The nanobody covers a patch of its target built mostly from loops, with a few helical residues at the edge. The patch has two characters: a greasy area of phenylalanine, isoleucine and methionine, and a rim rich in aspartate and glutamate. The target is the sulfur reduction protein DsrE from Thermodesulfobacteriota, possibly a single domain of it.

Target sequence: MEKQKLLFILSKGFEKSGGATRAMQFASIAAQTGNHVEVFLIDDAIHWAQIGMAEGIRSSTGEHLKDLLDDLIVHKSPIHVCKACADKRLISPDDLIEGAKISSGADLVKMMVDPEYKVFTF

Starting nanobody: QVQLQESGGGLVQAGSSLRLACAATGSISYIYNMGWYRQAPGKQRGMVAIIPRGGRTFYADSVKGRFTISRDNAKNTVYLQMNSLKPEDTATYYCHAMVSPSRGRKDDVKAYWGQGTQVTVSS

A model of the two together, with the target as the first chain:
């Protein structure tokens, strides 16, 4: 089965937590099925990588956002937090979960222009 | 080891107010955030409000404008002021905290939960 490279860009925060959880579920499933998955968080979605924020977020069908993030980390799927978005919100690397990292817009665009990546926005 | 102790729950009529408090005690060095979660019978535990050490607070849509979370870092205590209570707010309310030995020790961060306090809102 051919391995794919998938980039998931999430922009929605707590007002759309169900949609964010669903997107994270698809990313987790893709990683579990052997694909290379990158998750890039921008705008209010960066709070999903902030320590403690995903703990109580469940989709209407029961998927737990914290568990989905942990699964991505177990599969070595990078979780990127937009630097400009974090700086504006006064979020430092020390405030992020283990396995998340601060990344630049240049890091994002490098993946977006790479023809091997399939890019999805949520 | 950290213990979270909730207080302030009870049985009230719709439209009333309650104030919950949760104190963290024990071997506490650094608390990243504190929050309130709730679970009604037959439902899953869900976020009500989260207060990080700094920055903005976060609320579930169902409680915005009615509930206010606040925090006293000197006392390691989080509060939830619950106004205009509705029967749908009936749940066990759990305190939550993310704690580490020191800031920046992310591999040592642990989640702690309180035992829960019951809030029952009659119509």
């Amino acid at each position: 089965m051919e391995k794919q490279k998938l980039l998931f860009i999430l922009s929605k925060g707590f007002e759309k937590s169900g949609g964010a959880t669903r997107a994270m579920q698809f990313a987790s499933i893709a990683a579990q099925t052997g694909n290379h998955v990158e998750v890039f968080l921008i705008d209010d979605a960066i709070h999903w990588a902030q320590i403690g924020m995903a703990e109580g977020i469940r989709s209407s069908t029961g998927e737990h956002l914290k568990d989905l993030l942990d699964d991505l980390i177990v599969h070595k799927s990078p979780i990127h937090v937009c630097k400009a978005c974090a700086d504006k919100r006064l979020i430092s690397p020390d405030d992020l979960i283990e396995g998340a990292k601060i990344s630049s817009g240049a890091d994002l665009v490098k993946m977006m222009v790479d023809p091997e990546y399939k890019v999805f926005t949520f | 080891q950290v213990q979270l102790q909730e207080s302030g729950g009870g049985l009230v009529q719709a439209g009333s107010s309650l104030r919950l408090a949760c104190a963290a005690t024990g071997s506490i060095s650094y608390i990243y955030n504190m929050g309130w979660y709730r679970q009604a019978p037959g439902k899953q535990r869900g976020m009500v409000a989260i207060i990080p050490r700094g920055g903005r607070t976060f609320y579930a849509d169902s409680v915005k404008g009615r509930f206010t979370i606040s925090r006293d870092n000197a006392k390691n205590t989080v509060y939830l002021q619950m106004n205009s209570l509705k029967p749908e707010d009936t749940a066990t309310y759990y305190c939550h905290a993310m704690v580490s030995p020191s800031r920046g020790r992310k591999d040592d961060v642990k989640a702690y939960w309180g035992q829960g306090t019951q809030v029952t809102v009659s119509s």

Both chains are numbered sequentially as shown, not by an antibody scheme. On the target, F14, I51 and M53 supply much of the greasy surface, E55 and G56 lie beside it, and D94, D95 and E98 belong to the acidic rim, with D44 and H47 on a helix. On the binder, Y32 and N33 of CDR1 meet I51. In CDR2, I50, P52 and F58 cover M53, I50 and F58 also reach F14, and R56 pairs with D44. In CDR3, H96 and M98 contact E55, while R103 and K106 reach the acidic rim. Everything here, structures and outcomes alike, was computed: none of these nanobodies was made or tested, and every effect on binding is a prediction.

Each variant below was built on the parent, meaning the best design up to that point.

### Variant 1: positions 52 and 103

This variant combined P to T at position 52 in CDR2 with R to Y at position 103 in CDR3. In the parent, P52 packed against target M53, and R103 hydrogen-bonded to S92 and formed a salt bridge with D95. The pair scored far below the parent, which was kept. Neither T52 nor Y103 held a steady contact with the target, and binder residues I50 and F58 both lost their packing on F14. The weaker cover over the greasy F14 and M53 may explain the drop, though the two mutations cannot be separated.

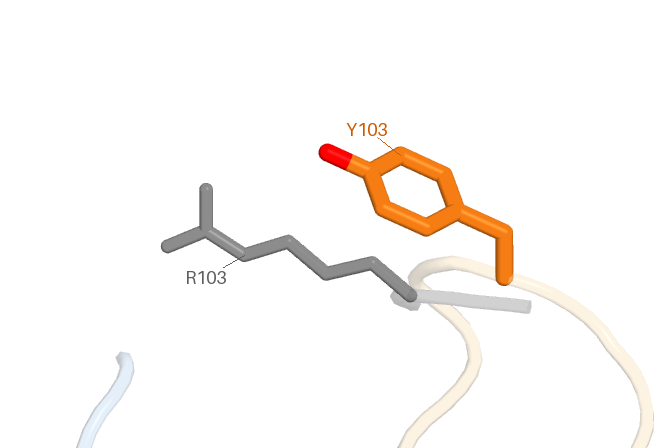
Close-up of R to Y at position 103, with the old binder laid onto the new pose; the old side chain is gray and the new one orange, target residues would be blue, and none is close enough to be drawn. Each close-up shows one of several predicted models, with close polar atoms joined by dashes; some don't hold up in repeat predictions, and the text doesn't count them.

### Variant 2: positions 52 and 104

Here P52 became L and, in CDR3, G104 became R. P52 sat on M53, while G104 made only slight contact with D94. In silico, the double mutant underperformed the parent by a wide margin. The modelled complex was too uncertain for its new contacts to be read, so the contacts do not say which mutation did the harm, or how.

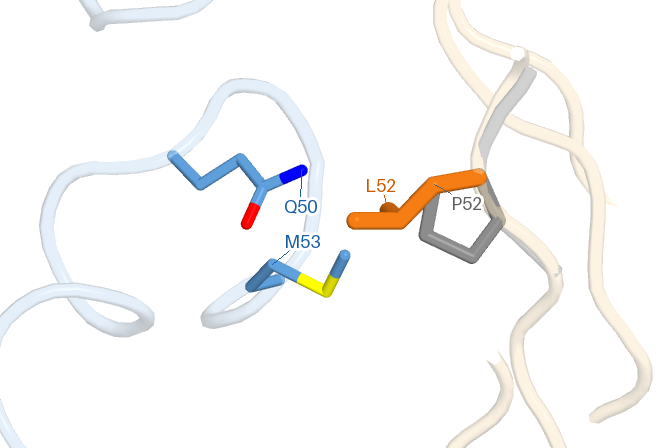
Close-up of P to L at position 52, with the variant laid onto the earlier design's pose, near target residues Q50 and M53.

### Variant 3: position 106

The single mutation was K to V at position 106 in CDR3. The lysine packed on I51, D94 and L96 and hydrogen-bonded to the backbone of P93. The mutation was predicted to be very harmful, and the parent stayed in place. No reliable arrangement of the complex emerged. Valine is shorter and uncharged, so it probably cannot replace what lysine offered beside D94.

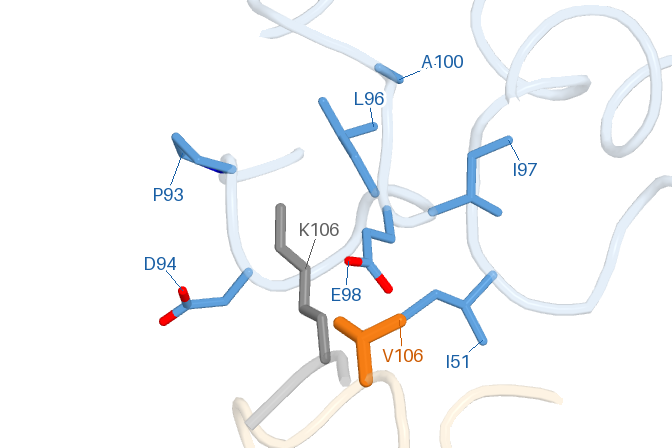
Close-up of K to V at position 106, with target residues I51, P93, D94, L96, I97, E98 and A100.

### Variant 4: position 103

R103 was changed to N, this time alone. The arginine's partners were S92, through a hydrogen bond, and D95, through a salt bridge. This mutation looked harmless: the variant scored about level with the parent, which was retained. N103 had no steady contact with the target, K106 lost its packing on D94, and V109 lost its packing on I51. Since an uncharged residue was tolerated here, the salt bridge to D95 probably added little overall.

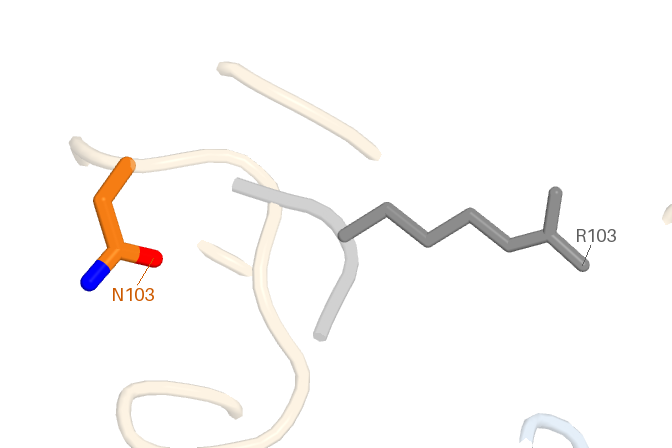
Close-up of R to N at position 103, with the old binder laid onto the new pose; no target residue is close enough to be drawn.

### Variant 5: position 52

P to G at position 52 was the only mutation, removing the side chain that lay against M53. The modelled interaction became much weaker than the parent's. The predicted complex was not trustworthy enough to show what replaced the old contact, but glycine has no side chain with which to cover M53, a likely part of the problem.

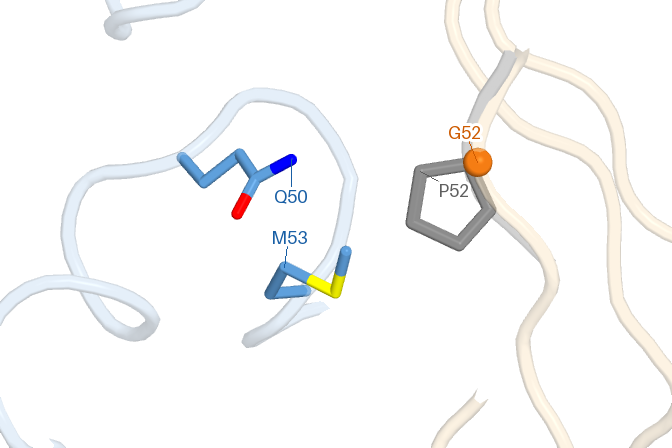
Close-up of P to G at position 52, with the variant laid onto the earlier design's pose, near target residues Q50 and M53.

### Variant 6: positions 52 and 58

Two CDR2 residues changed together: P52 to S and F58 to L. P52 packed on M53, and F58 spanned F14, H47 and M53. The variant fell far short of the parent. Its binding pose could not be modelled with confidence. Serine is small and polar and leucine lacks an aromatic ring, so poorer cover of the greasy patch is a reasonable inference, with the blame unassigned.

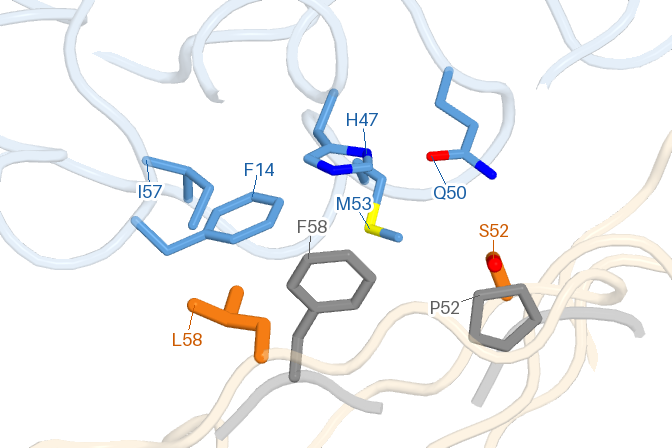
Close-up of P to S at position 52 and F to L at position 58, with target residues F14, H47, Q50, M53 and I57.

### Variant 7: position 32

In CDR1, Y32 was replaced by L. The tyrosine packed on I51. The variant scored below the parent, a plain loss but not among the largest. L32 only grazed I51, and R103 lost both its hydrogen bond to S92 and its salt bridge with D95. Leucine probably gave up the tyrosine ring's contact without bringing any polar or charged group to the nearby acidic rim.

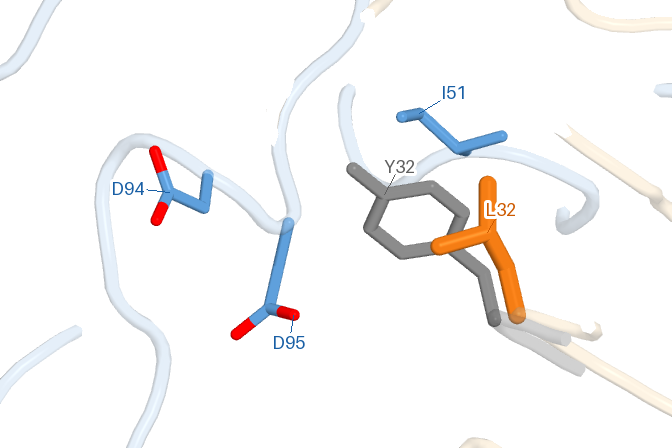
Close-up of Y to L at position 32, with target residues I51, D94 and D95.

### Variant 8: positions 50 and 58

This variant paired I to R at position 50 with F to E at position 58, both in CDR2. I50 had covered F14 and M53; F58 had covered those two and H47. Together the mutations were predicted to be severely harmful. The model gave no dependable view of the new side chains. Putting two charges where two greasy residues had faced F14 and M53 is the likeliest trouble, although either one might have been enough.

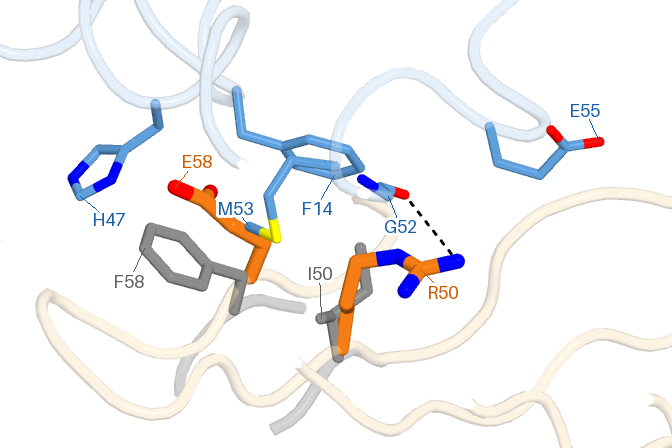
Close-up of I to R at position 50 and F to E at position 58, with target residues F14, H47, G52, M53 and E55.

### Variant 9: positions 32 and 104

Y32 became I and G104 became L. The tyrosine packed on I51, and the glycine lightly touched D94. Far weaker than the parent in the modelling, this variant was not carried forward. With no settled pose, its contacts cannot explain the result. Isoleucine, like leucine, lacks both an aromatic ring and a charge, but the change at G104 may have mattered as much.

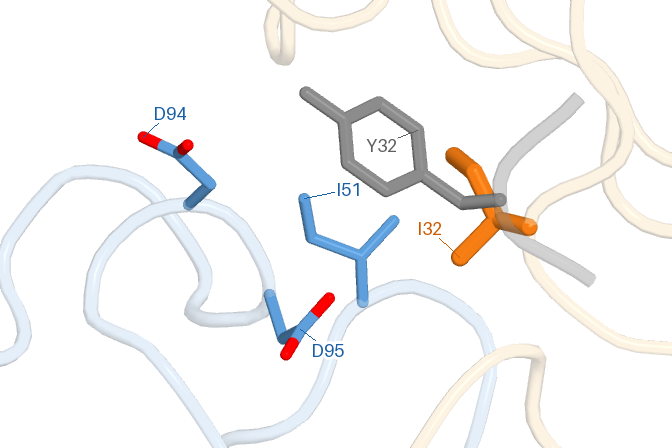
Close-up of Y to I at position 32, with target residues I51, D94 and D95.

### Variant 10: position 98

M98, in the middle of CDR3, was changed to L. The methionine packed on I51, G52 and E55. Despite the modest chemical change, the variant scored far below the parent. The complex could not be placed reliably, and since both side chains are greasy and similar in size, the reason remains unclear.

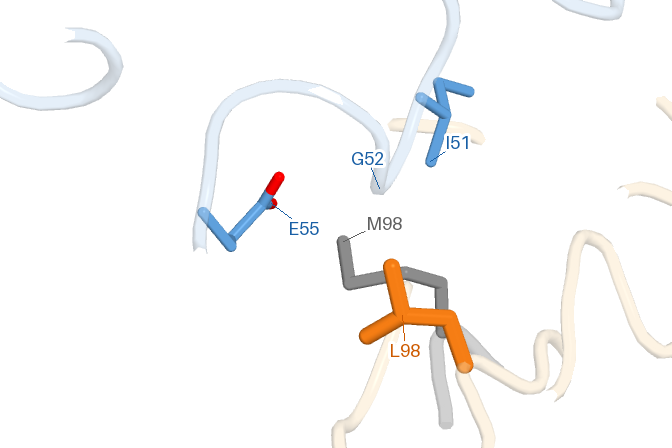
Close-up of M to L at position 98, with target residues I51, G52 and E55.

### Variant 11: positions 107 and 111

Two CDR3 mutations were made at once: D to R at position 107 and A to S at position 111. D107 had no steady target contact, and A111 only brushed E55. The variant outperformed the parent in silico and became the new parent, carrying both mutations. R107 now packed on E98, S111 touched E55 as lightly as before, and framework residue W113 gained contact with G56. In exchange, R103 lost its contacts with S92 and D95, and V109 lost I51. Replacing a negative charge with a positive one near E98 plausibly helped, but S111 was never tested apart from it.

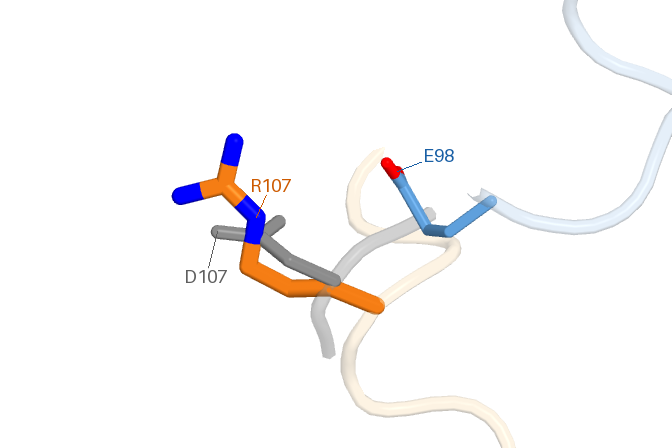
Close-up of D to R at position 107, with target residue E98.

### Variant 12: positions 58 and 106

F58 became R, and K106 became G. F58 packed on F14, H47 and M53. In the new parent, K106 packed on I51, D94 and E98 and hydrogen-bonded to the backbone of P93 and L96. The modelled interaction weakened greatly. R58 did find partners, with a salt bridge to D44, a hydrogen bond to H47 and packing on F14 and H47, but it lost M53. G106 retained only faint contacts. The new polar bonds apparently did not make up for what the two original side chains had provided.

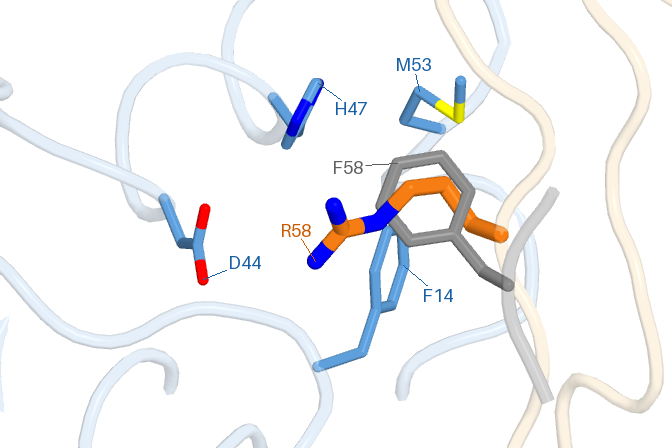
Close-up of F to R at position 58, with target residues F14, D44, H47 and M53.

### Variant 13: position 98

M98 was changed again, now to Q. The methionine still packed on I51, G52 and E55. The mutation was predicted to be strongly harmful, leaving the parent unchanged. Q98 hydrogen-bonded to E55 and kept G52 but lost I51, while R103 regained its salt bridge with D95. A polar side chain is probably a poor substitute for a greasy one against I51.

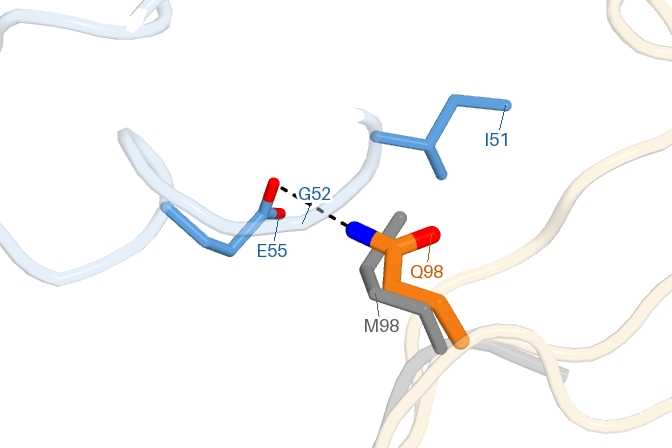
Close-up of M to Q at position 98, with target residues I51, G52 and E55.

### Variant 14: position 96

In CDR3, H96 became Y. The histidine packed on E55. The variant ranked far below its parent. Y96 made only slight contact with G52 and E55, and W113 lost G56, even as R103 regained D95 and V109 regained I51. The larger tyrosine ring may simply fit less well in this spot.

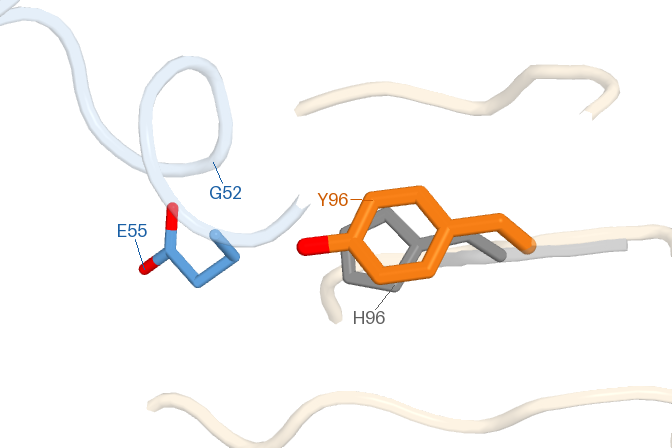
Close-up of H to Y at position 96, with target residues G52 and E55.

### Variant 15: position 111

S111 was mutated to V. The serine lightly touched E55. By prediction, the change was very damaging. V111 touched E55 just as lightly, but N33 lost its packing on G52, H96 its contact with E55, and W113 its contact with G56. The contacts at position 111 itself do not explain so large an effect; valine's extra bulk may have disturbed its neighbors.

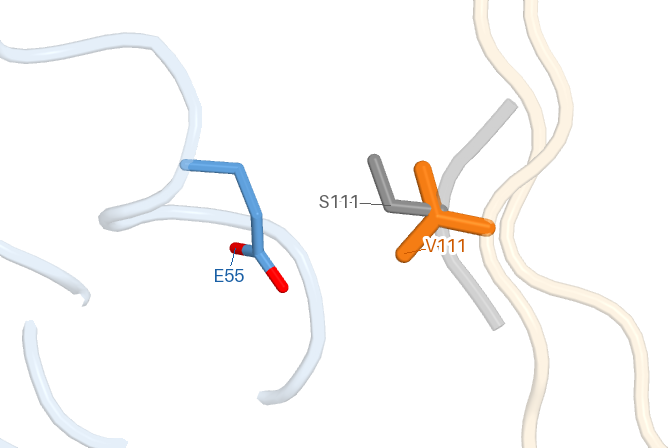
Close-up of S to V at position 111, with target residue E55.

### Variant 16: positions 106 and 111

K106 was changed to R and S111 to D. The lysine packed on I51, D94 and E98 and bonded to the backbone of P93 and L96; the serine grazed E55. Again the score fell far below the parent's. R106 kept I51 and both backbone hydrogen bonds but no longer packed on D94 or E98. D111 had no steady contact, and H96 lost E55. A new negative charge near E55 could be unfavorable, though the arginine may share the blame.

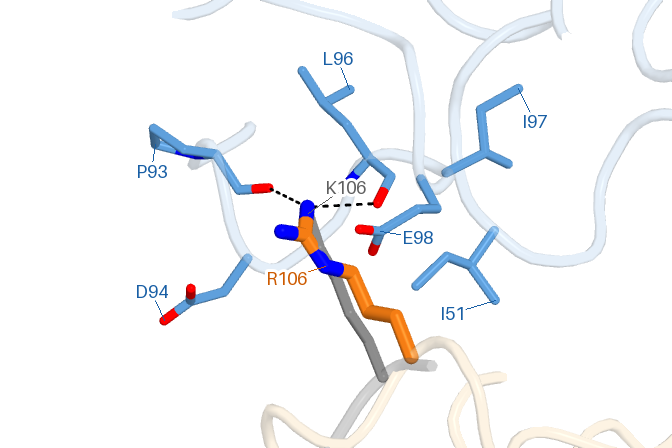
Close-up of K to R at position 106, with target residues I51, P93, D94, L96, I97 and E98.

### Variant 17: positions 32 and 54

This variant joined Y to K at position 32 with G to A at position 54 in CDR2. Y32 packed on I51, and G54 had no steady contact. The pair scored above the parent and replaced it, so both mutations were carried forward. K32 formed salt bridges with D94 and D95 and hydrogen-bonded to the backbone of D94. A54 still had no steady contact. N33 lost G52, and H96 and M98 lost E55, while framework residues Y37, R45 and M47 gained contacts with E55, R58 and G56, respectively. Lysine's positive charge suits the acidic rim, but the contribution of A54 was not isolated.

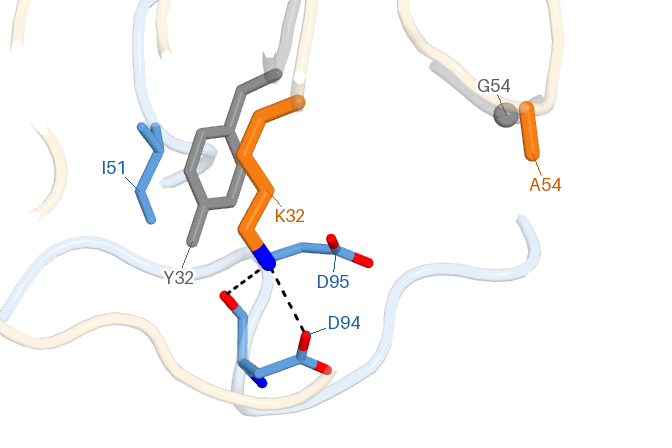
Close-up of Y to K at position 32 and G to A at position 54, with target residues I51, D94 and D95.

### Variant 18: position 50

I50 was changed to Q. The isoleucine packed on F14 and M53. This mutation was predicted to be helpful, and the variant became the best design. Q50 kept its packing on M53 and added a hydrogen bond to that residue's backbone, at the cost of F14. Elsewhere, R53 gained a salt bridge with D95, while K32 lost its own to D95 and R56 lost D44. Glutamine's ability to pair with the backbone while still covering M53 probably accounts for some of the gain.

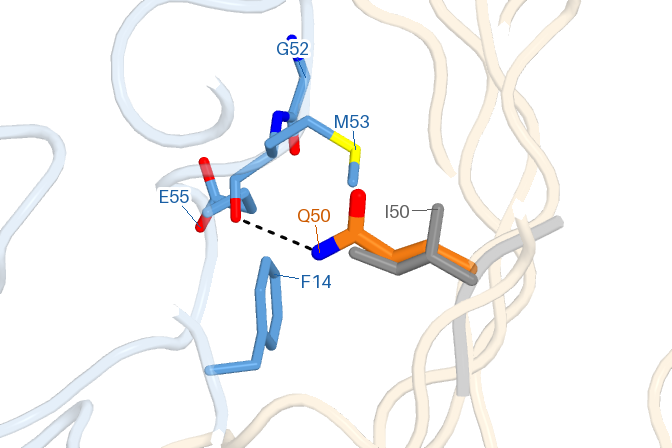
Close-up of I to Q at position 50, with target residues F14, G52, M53 and E55.

### The final design

The best design carries K32, Q50, A54, R107 and S111, and it scored far above the starting nanobody. Its predicted interface is confident: K32 pairs with D94, R53 with D94 and D95, and R107 with E98, while F58 still covers F14, H47 and M53.

Final nanobody: QVQLQESGGGLVQAGSSLRLACAATGSISYIKNMGWYRQAPGKQRGMVAQIPRAGRTFYADSVKGRFTISRDNAKNTVYLQMNSLKPEDTATYYCHAMVSPSRGRKRDVKSYWGQGTQVTVSS

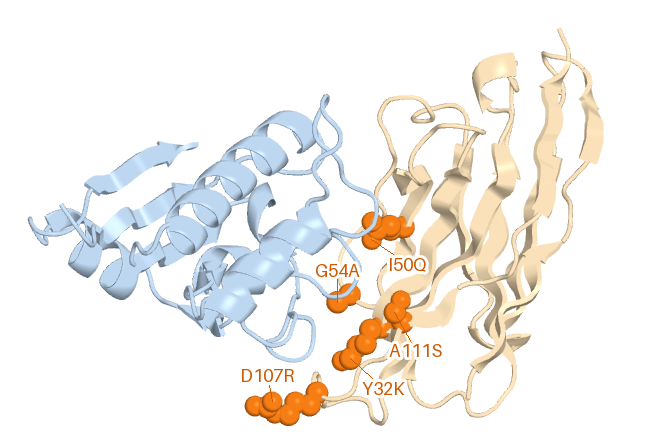
The whole final complex, with the target pale blue, the binder pale orange, and the side chains that differ from the start shown as orange spheres.

### What this target wants from a binder

The predictions favor a greasy center flanked by positive charge. Around M53, they favor proline at position 52: all four replacements lost, although only glycine was tried alone. Phenylalanine at 58 also looks valuable, since leucine, glutamate and arginine all appeared in losing variants, but always with a second mutation. At 50, glutamine improved on isoleucine by itself, so a polar residue can work there if it still covers M53.

Against I51 and E55, methionine at 98 was preferred to leucine and glutamine, and histidine at 96 to tyrosine, each in single tests. Position 111 seems to need something small: valine failed alone, and aspartate failed beside another mutation.

Toward D94, D95 and E98, lysine at 106 beat valine directly and also outranked glycine and arginine in paired tests. Lysine at 32 and arginine at 107 look favorable, each with the caveat of a companion mutation. Positive charge is not equally useful everywhere, however, because arginine at 103 could become asparagine at almost no predicted cost.

What the predictions advise against is uncovering M53, placing charge in the greasy center, adding bulk at 111, or bringing negative charge toward the acidic rim. Replacing G104 with a large residue is also suspect, though both attempts came with a second mutation.